# Mutating a nanobody against a bacterial fructose phosphotransferase

The target is bacterial protein-N(pi)-phosphohistidine--D-fructose phosphotransferase.

Target sequence: MKIVAVTACPTGIAHTYMAADVLTKTAHQLGIQIQVETQGAMGIENLLTPQDIARADIVLIASDIEVEQRGRFTGSKIHCVTIEEVLINPTAVIQRCQEL

Starting nanobody, numbered sequentially: EVQLVESGGGLVQPGGSLRLSCAASGRTFSINIMAWYRQAPGKGRELVAGITFLGLEFYADSVKGRFTISRDNAKNTLYLQMNSLRPEDTAVYYCVAEEIYRSEDEDGSLDVKEYWGQGTLVTVSS

Modelled complex:
């Protein structure tokens, strides 16, 4: 299974980047491929390409705000969660992606 | 409480290198992210680079490929290796640590506490 994810937060640095980090580590521990784009204090980093999105089984949007360039995900299977949900229980978030 | 003390600033020629250090003391086990901000004369503060507790690094576009952030957890010390320095890198550099904590209000939301050092001056001039 391959997940592509976007993390975004309107202020501060900790939420966006910690969410990306815990998702990456947790997916790897579960044997799941993941790529994480961050939309944080440094702007958009690790931008998901059209190929990345087309090859993914699901798009995980982990954000407290509307993510930039959301139109890229039209037609994809999308799961939306808050940053808090990711930080509290990243395993449950990823397991839910597997069930959808 | 967390206390942050920066060192390693100074005067350097364009193209030179400097290594900044930030020693953290106090309740450092609660820190989720450490980062470097800078403020050039007459400008606002900008985020330069950061590193999460688990090791994810991120950089401003203006410093990618030239600056490297790192952390020594045994020494509770954050580093910024600055190579190929340019006059526009002239600024006061601040070490920042952020702690994510659960608010005690009814919704139990996650908030951020920030700790700032006093800064170290880097001057890049021919």
């Amino acid at each position: 299974m391959k997940i592509v994810a976007v993390t975004a937060c309107p202020t501060g640095i900790a939420h966006t980047y910690m969410a990306a980090d815990v998702l990456t580590k947790t997916a790897h521990q579960l044997g799941i491929q993941i790529q994480v784009e961050t939309q944080g204090a440094m702007g958009i980093e690790n931008l998901l390409t059209p190929q990345d999105i087309a090859r993914a089984d699901i798009v995980l949007i982990a954000s407290d705000i509307e993510v930039e360039q959301r139109g890229r995900f039209t037609g994809s299977k999308i799961h939306c969660v808050t940053i808090e949900e990711v930080l509290i229980n990243p395993t449950a978030v990823i397991q839910r992606c597997q069930e959808l | 409480e967390v206390q942050l003390v920066e060192s390693g600033g100074g005067l350097v020629q364009p193209g030179g290198s400097l290594r900044l250090s930030c020693a953290a003391s106090g309740r450092t086990f609660s820190i989720n992210i450490m980062a470097w901000y800078r403020q050039a004369p007459g400008k606002g503060r900008e985020l330069v680079a950061g590193i999460t507790f688990l090791g994810l690094e991120f950089y401003a576009d203006s410093v990618k490929g030239r600056f490297t952030i790192s952390r020594d957890n045994a020494k509770n010390t954050l580093y910024l290796q600055m190579n190929s320095l340019r006059p526009e890198d002239t600024a006061v550099y601040y070490c920042v640590a952020e702690e994510i904590y659960r608010s005690e209000d009814e919704d139990g939301s996650l908030d951020v506490k920030e700790y700032w050092g006093q800064g170290t001056l880097v001057t890049v001039s021919s």

All structures and binding outcomes here are computed predictions, not measurements.

## Round 1

The nanobody's Asn32 rests on target Met18, and its Leu110 on target Glu84 and Leu87. How would Asn32Met + Leu110Asp change engagement with the target?

Predicted engagement weakens, and the variant has no reliable placement. Aspartate may be repelled by target Glu84, though either mutation could be responsible.

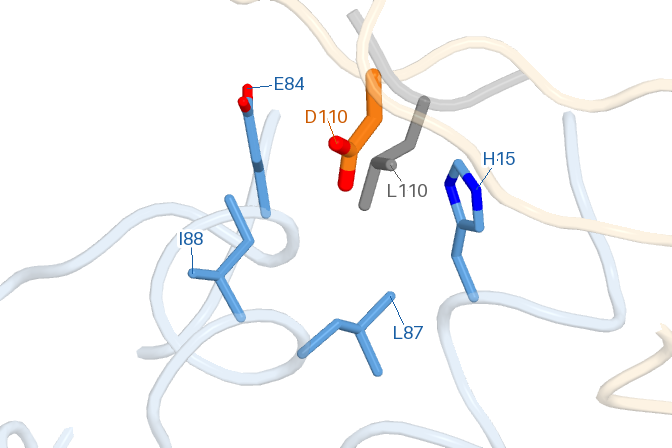
Leu110Asp, with the old side chain gray, the new one orange, and target His15, Glu84, Leu87 and Ile88 blue. Only one of the repeated predictions is pictured each time, with dashes for its possible hydrogen bonds; the text follows the consensus of the predictions, so the two can differ.

## Round 2

Binder Phe58 contacts target Ile13, Tyr17 and Met42, while binder Glu98 touches target Ile13 and Ala14, hydrogen-bonding to the latter's backbone. Is Phe58Leu + Glu98Leu an improvement over the starting design?

No, it is a predicted step backward. Its contacts are uncertain, but losing the aromatic ring may leave a hydrophobic patch less well covered.

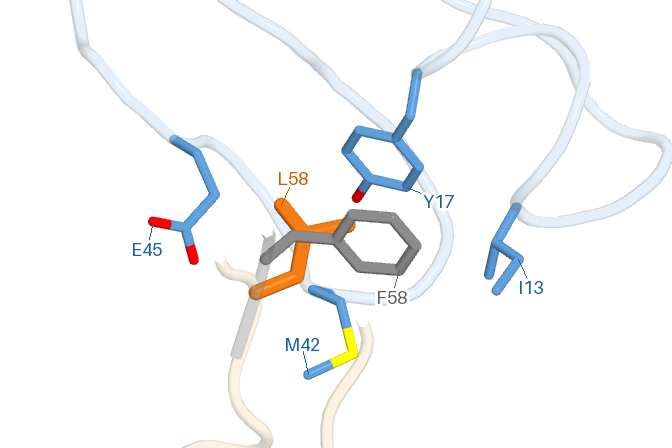
Phe58Leu beside target Ile13, Tyr17, Met42 and Glu45.

## Round 3

Binder Thr52 lies against target Tyr17 and Met18 and hydrogen-bonds to Asp21. Binder Ile100 touches target Ala14, His15 and Met18. Does Thr52Arg + Ile100Phe enhance affinity?

No, predicted affinity is diminished. No clear binding mode emerges, perhaps because the larger side chains crowd the target helix.

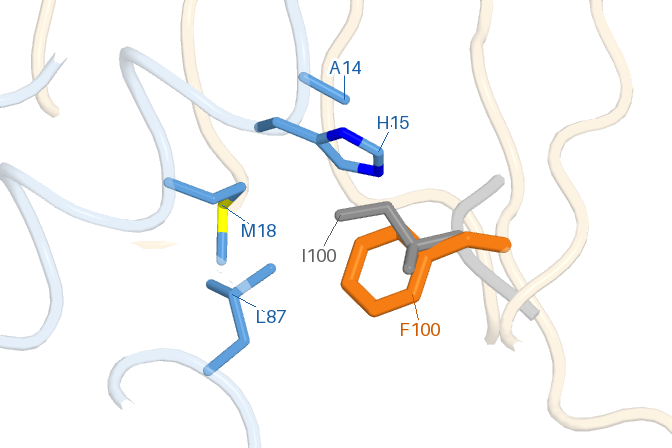
Ile100Phe overlaid on the earlier pose, with target Ala14, His15, Met18 and Leu87.

## Round 4

Binder Leu54 touches target Asp21, and binder Leu56 spans target Tyr17, Ala20 and Asp21. In CDR3, Ile100 meets the same helix and Ser109 grazes target Glu84. Is Leu54Lys + Leu56His + Ile100Pro + Ser109Lys a help, a hindrance or neither?

It is a predicted hindrance. Proline might distort CDR3, but without a dependable structure the cause stays open.

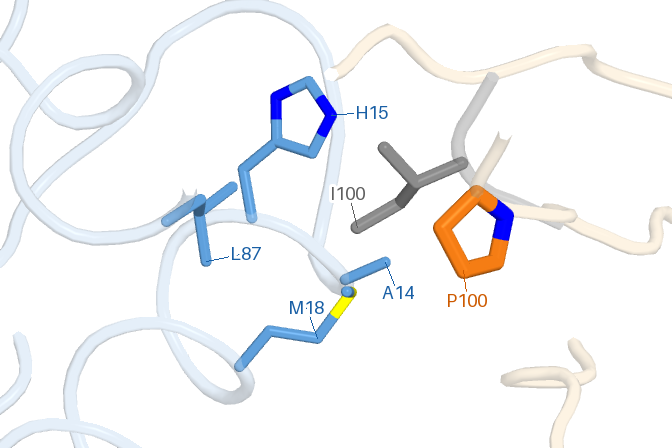
Ile100Pro near target Ala14, His15, Met18 and Leu87.

## Round 5

The binder's Asn32, Leu54 and Leu56 line the target helix from Tyr17 to Asp21, and its Leu110 meets target Glu84 and Leu87. What is the expected effect of Asn32Phe + Leu54Trp + Leu56Trp + Leu110Ile?

Binding is expected to diminish, and the placement is unresolved. Three new aromatic side chains may be too bulky together, which says little about each alone.

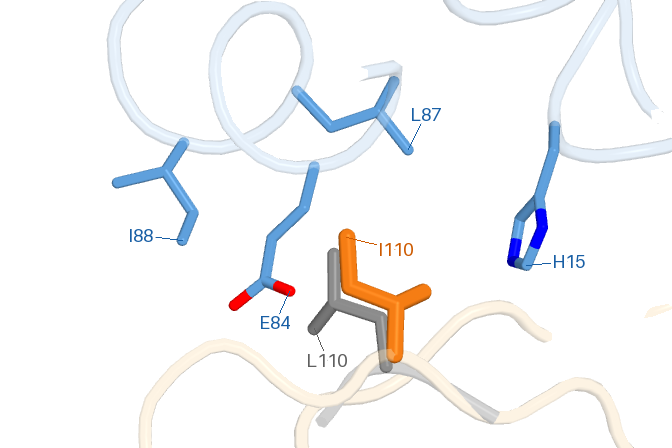
Leu110Ile overlaid on the earlier pose, with target His15, Glu84, Leu87 and Ile88.

## Round 6

Binder Ile33, Glu98 and Ile100 together cover target Ile13, Ala14, His15 and Met18, while binder Ser109 brushes target Glu84. How would Ile33Trp + Glu98Phe + Ile100Tyr + Ser109His change engagement?

Modelled engagement weakens. The new contacts are unclear, but the surface around target Ala14 plausibly lacks room for several large rings.

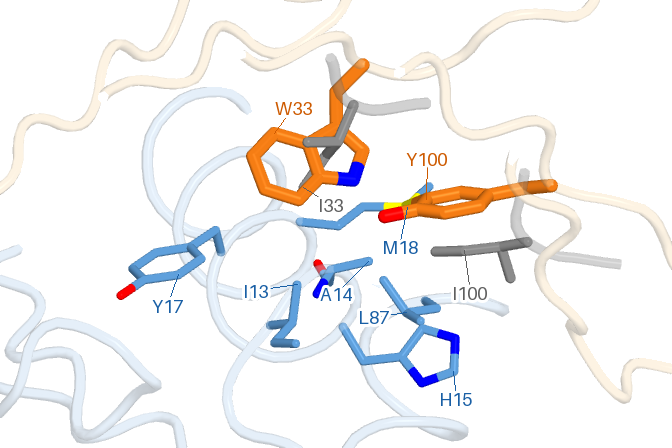
Ile100Tyr and Ile33Trp with target Ile13, Ala14, His15 and Met18.

## Round 7

Binder Asn32 still touches target Met18, and binder Leu110 target Glu84 and Leu87. Is Asn32Met + Leu110His an improvement?

No, predicted binding falls, so the starting design stays. There are no trustworthy contacts to explain why. Round 1 shares Asn32Met, but neither round tests it alone.

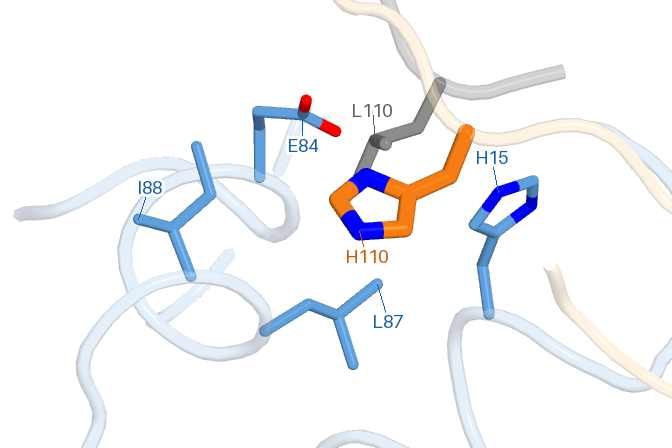
Leu110His beside target His15, Glu84, Leu87 and Ile88.

## Round 8

In CDR2, Leu56 lies on target Tyr17, Ala20 and Asp21, and Tyr59 skims target Met42 and Glu45. Does Leu56Trp + Tyr59Lys enhance affinity?

Yes, predicted affinity is enhanced, and both mutations carry forward. Trp56 keeps leucine's contacts and also reaches target Thr24 and Thr38, while Lys59 stays peripheral. The broad indole, bridging helix and strand, is a likely contributor, though it is not tested alone.

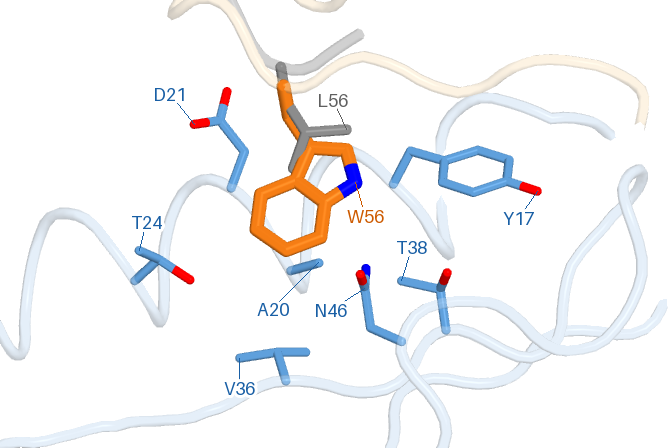
Leu56Trp among target Tyr17, Ala20, Asp21, Thr24, Val36 and Thr38.

## Round 9

In CDR2, Phe53 grazes target Met18, and Leu54 now rests on target Asp21 and Lys25. In CDR3, Gly108 just reaches target Glu84, and Val112 touches target His15. Does Phe53Pro + Leu54Asn + Gly108Lys + Val112Thr help or hinder?

It helps predicted binding, and all four mutations are kept. Pro53 settles on target Met18, while Asn54 hydrogen-bonds to target Asp21 and Lys25, with a backbone hydrogen bond to Asp21 too. Thr112 retains the His15 contact, and Lys108 has no stable partner.

Elsewhere, binder Trp56 gains target Val36, binder Asn32 leaves target Met18, and binder Arg102 loses its salt bridge to target Glu84. An amide probably suits the charged Asp21 and Lys25 better than leucine does, but the credit belongs to the set.

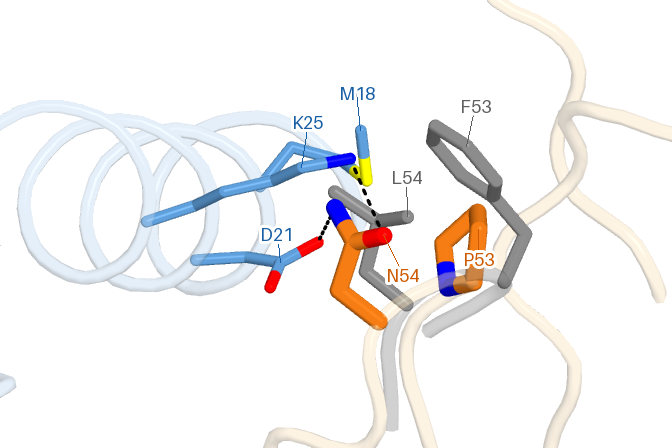
Leu54Asn and Phe53Pro with target Met18, Asp21 and Lys25.

## Round 10

Binder Thr52 touches target Tyr17 and hydrogen-bonds to Asp21. Binder Trp56 covers both, plus target Ala20, Val36 and Thr38. What should Thr52Ser + Trp56His do to binding?

It is expected to diminish binding sharply. No firm arrangement is found, possibly because both side chains shrink and give up packing around target Tyr17.

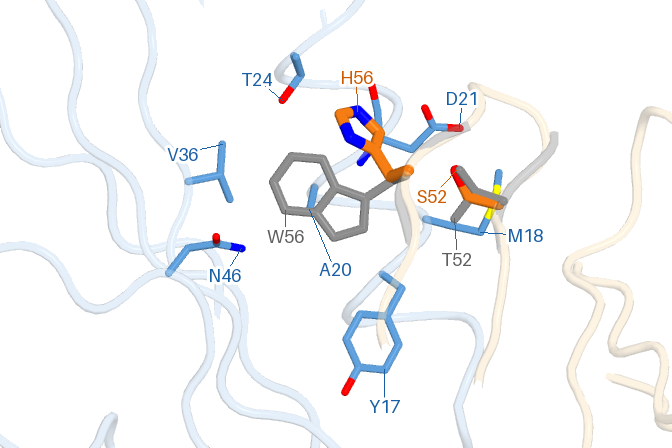
Trp56His and Thr52Ser overlaid on the earlier pose, with target Tyr17, Ala20, Asp21 and Val36.

## Round 11

Binder Lys59 lightly touches target Met42 and Glu45. Binder Leu110 contacts target Glu84, Leu87 and Ile88, with a backbone hydrogen bond to Glu84. How would Lys59Thr + Leu110Phe change engagement?

Predicted engagement weakens greatly, leaving the geometry uncertain. The ring may fit poorly, or losing a positive charge near target Glu45 may matter.

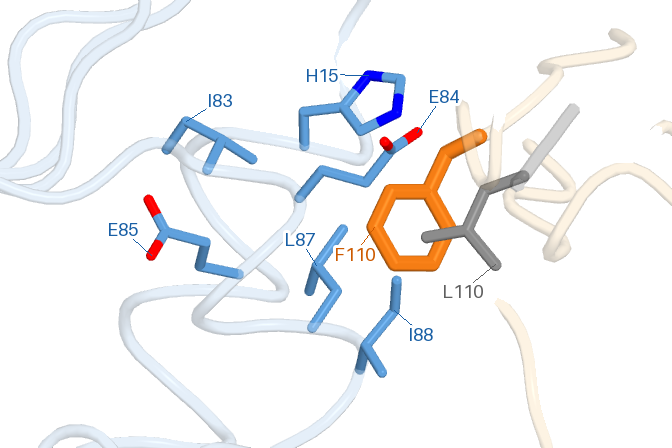
Leu110Phe overlaid on the earlier pose, with target His15, Glu84, Leu87 and Ile88.

## Round 12

Binder Pro53 sits on target Met18, and binder Asn54 hydrogen-bonds to target Asp21 and Lys25. Is Pro53His + Asn54Lys an improvement over the best design so far?

No, it is a large predicted step backward, with no settled pose. The new lysine may disrupt those hydrogen bonds and repel target Lys25.

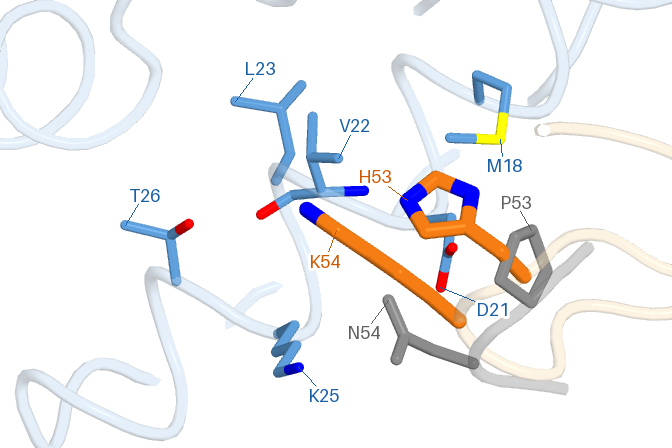
Asn54Lys and Pro53His overlaid on the earlier pose, with target Met18, Asp21 and Lys25.

## Round 13

Binder Thr52 and Trp56 share target Tyr17 and Asp21, with the tryptophan extending to the neighboring strand. Does Thr52Ser + Trp56Pro enhance affinity?

No, computed affinity is much diminished. The contacts cannot be trusted, but proline removes the indole surface and may also bend CDR2.

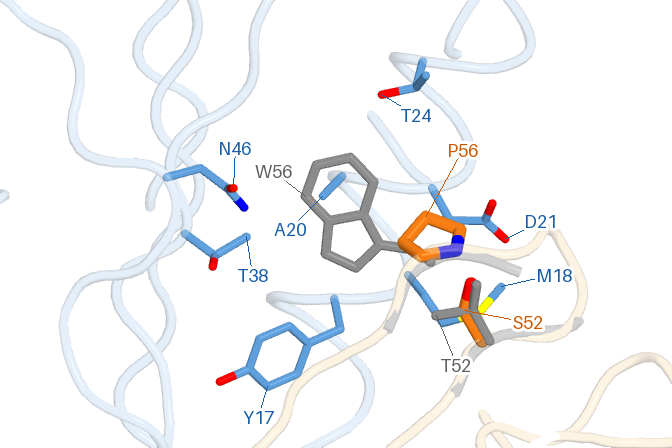
Trp56Pro and Thr52Ser overlaid on the earlier pose, with target Tyr17, Ala20, Asp21 and Thr38.

## Round 14

Binder Thr52 hydrogen-bonds to target Asp21, and binder Phe58 leans on target Tyr17 and Met42. What is the verdict on Thr52Ser + Phe58Asp?

It is a major predicted hindrance, without a convincing placement. A charge on this hydrophobic patch is probably costly. Thr52Ser always accompanies the replacement of a large aromatic residue, so its own effect is unknown.

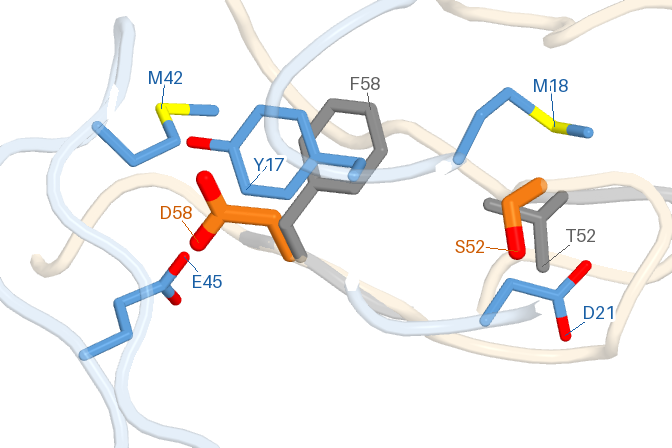
Phe58Asp and Thr52Ser overlaid on the earlier pose, with target Tyr17, Asp21, Met42 and Glu45.

## Round 15

In CDR3, Ile100 contacts target Ala14, His15 and Met18, while Arg102 has no lasting partner. What is the expected effect of Ile100Leu + Arg102Phe?

Binding is expected to improve, and both mutations carry forward. Leu100 rests on target Ala14 and Met18, and Phe102 reaches target Ile88. The pair may succeed by adding a hydrophobic contact while keeping position 100 aliphatic.

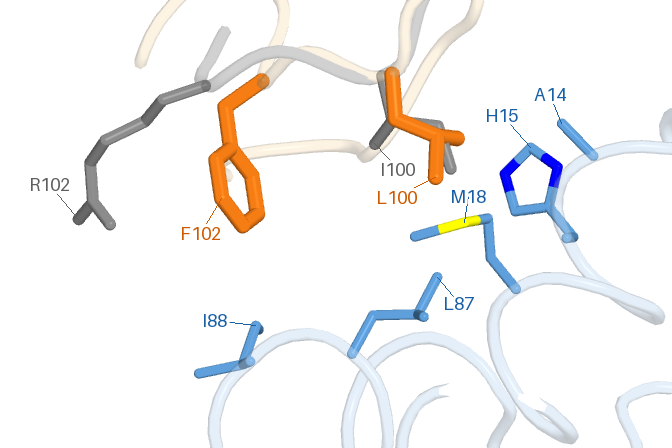
Ile100Leu and Arg102Phe with target Ala14, His15, Met18, Leu87 and Ile88.

## Round 16

Binder Phe58 covers target Ile13, Tyr17 and Met42. Binder Leu110 touches target Leu87 and has a backbone hydrogen bond to Glu84. How would Phe58His + Leu110Asn change engagement?

Modelled engagement weakens greatly, and the interface is poorly defined. Histidine may be too polar for the patch around target Met42, though asparagine could contribute.

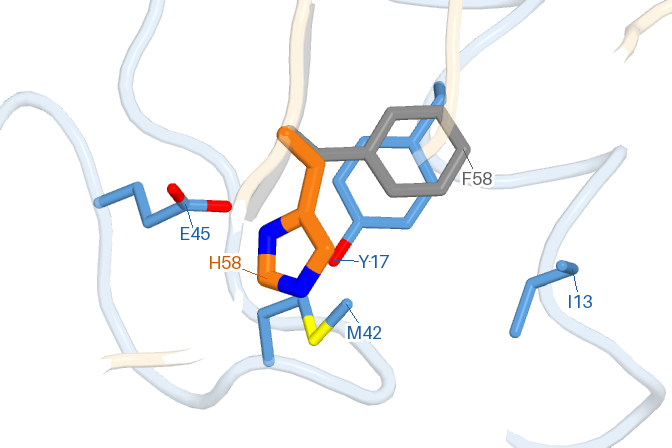
Phe58His overlaid on the earlier pose, with target Ile13, Tyr17, Met42 and Glu45.

## Round 17

In CDR2, Thr52 hydrogen-bonds to target Asp21, and Phe58 covers target Ile13, Tyr17 and Met42. In CDR3, Glu98 meets target Ile13 and Ala14, and Phe102 meets target Ile88. Is Thr52Val + Phe58Arg + Glu98Gly + Phe102Leu an improvement?

No, predicted binding is far worse, and no reliable complex emerges. Losing threonine's hydroxyl and putting a charge on a hydrophobic patch are both plausible causes.

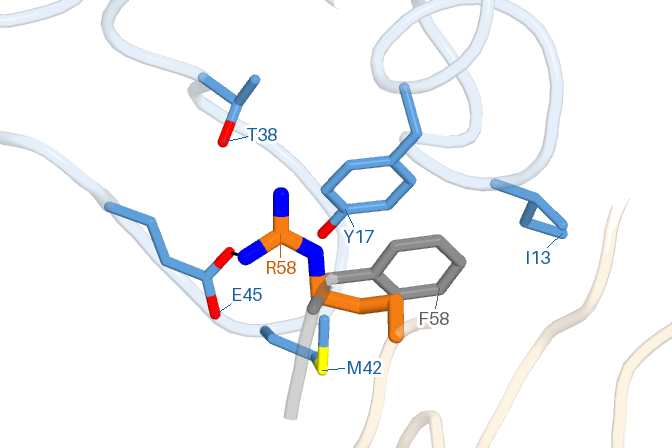
Phe58Arg near target Ile13, Tyr17, Thr38, Met42 and Glu45.

## Round 18

Binder Glu98 lies against target Ile13 and Ala14. Binder Leu110 contacts target Leu87 and keeps its backbone hydrogen bond to Glu84. Does Glu98Ile + Leu110Thr enhance affinity over the best design so far?

Yes, predicted affinity is enhanced, and both mutations are kept. Thr110 trades leucine's contacts for a hydrogen bond to target His15, while Ile98 only brushes target Ala14. Binder Leu100 gains target Leu87, and binder Thr52 loses target Met18. The benefit may come from the new hydrogen bond, from removing a charge beside nonpolar residues, or from both.

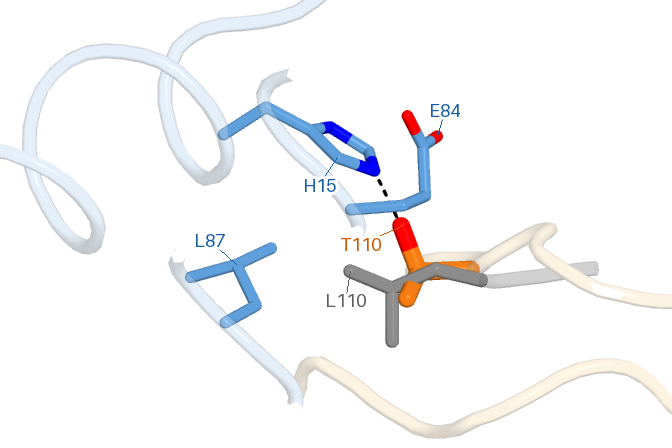
Leu110Thr with target His15, Glu84 and Leu87.

## What does this target want from a binder?

The best design overall combines the mutations from rounds 8, 9, 15 and 18. It has a confidently modelled interface and is predicted to bind far better than the start.

Final sequence: EVQLVESGGGLVQPGGSLRLSCAASGRTFSINIMAWYRQAPGKGRELVAGITPNGWEFKADSVKGRFTISRDNAKNTLYLQMNSLRPEDTAVYYCVAIELYFSEDEDKSTDTKEYWGQGTLVTVSS

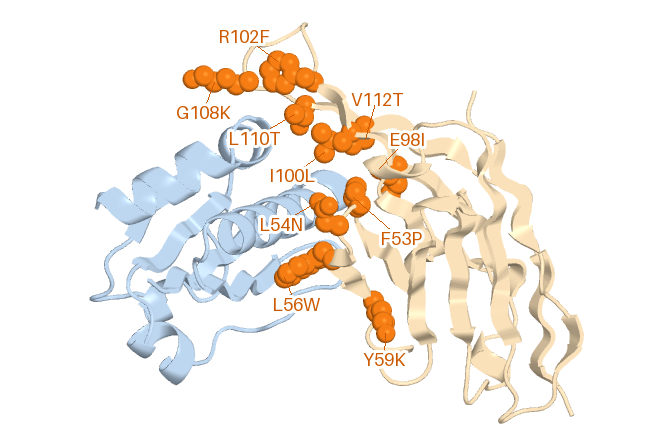
The final complex, with the target pale blue, the binder pale orange, and side chains that differ from the start as orange spheres.

The predictions favor a CDR2 that matches the mixed chemistry of the target's helix and its surroundings. Small polar residues, binder Thr52 and Asn54, hydrogen-bond to target Asp21, and Asn54 also reaches target Lys25. Large aromatics, binder Trp56 and Phe58, share target Tyr17, the first extending to Val36 and Thr38 and the second to Met42. Compact nonpolar residues, binder Pro53 and CDR1's Ile33, cover target Met18.

In CDR3, they favor aliphatic Leu100 against target Ala14, His15 and Leu87, hydrophobic Phe102 on target Ile88, and a hydroxyl from Thr110 at target His15, introduced together with Ile98. The unchanged framework adds Leu47 on target Ile13 and Met42, Ala60 on target Met42, and a salt bridge from Lys64 to target Glu45.

They disfavor variants that shrink binder position 56, replace Phe58, put lysine at 54, or put an aromatic residue or proline at 100. Because every round combines mutations, these preferences for individual positions remain inferences.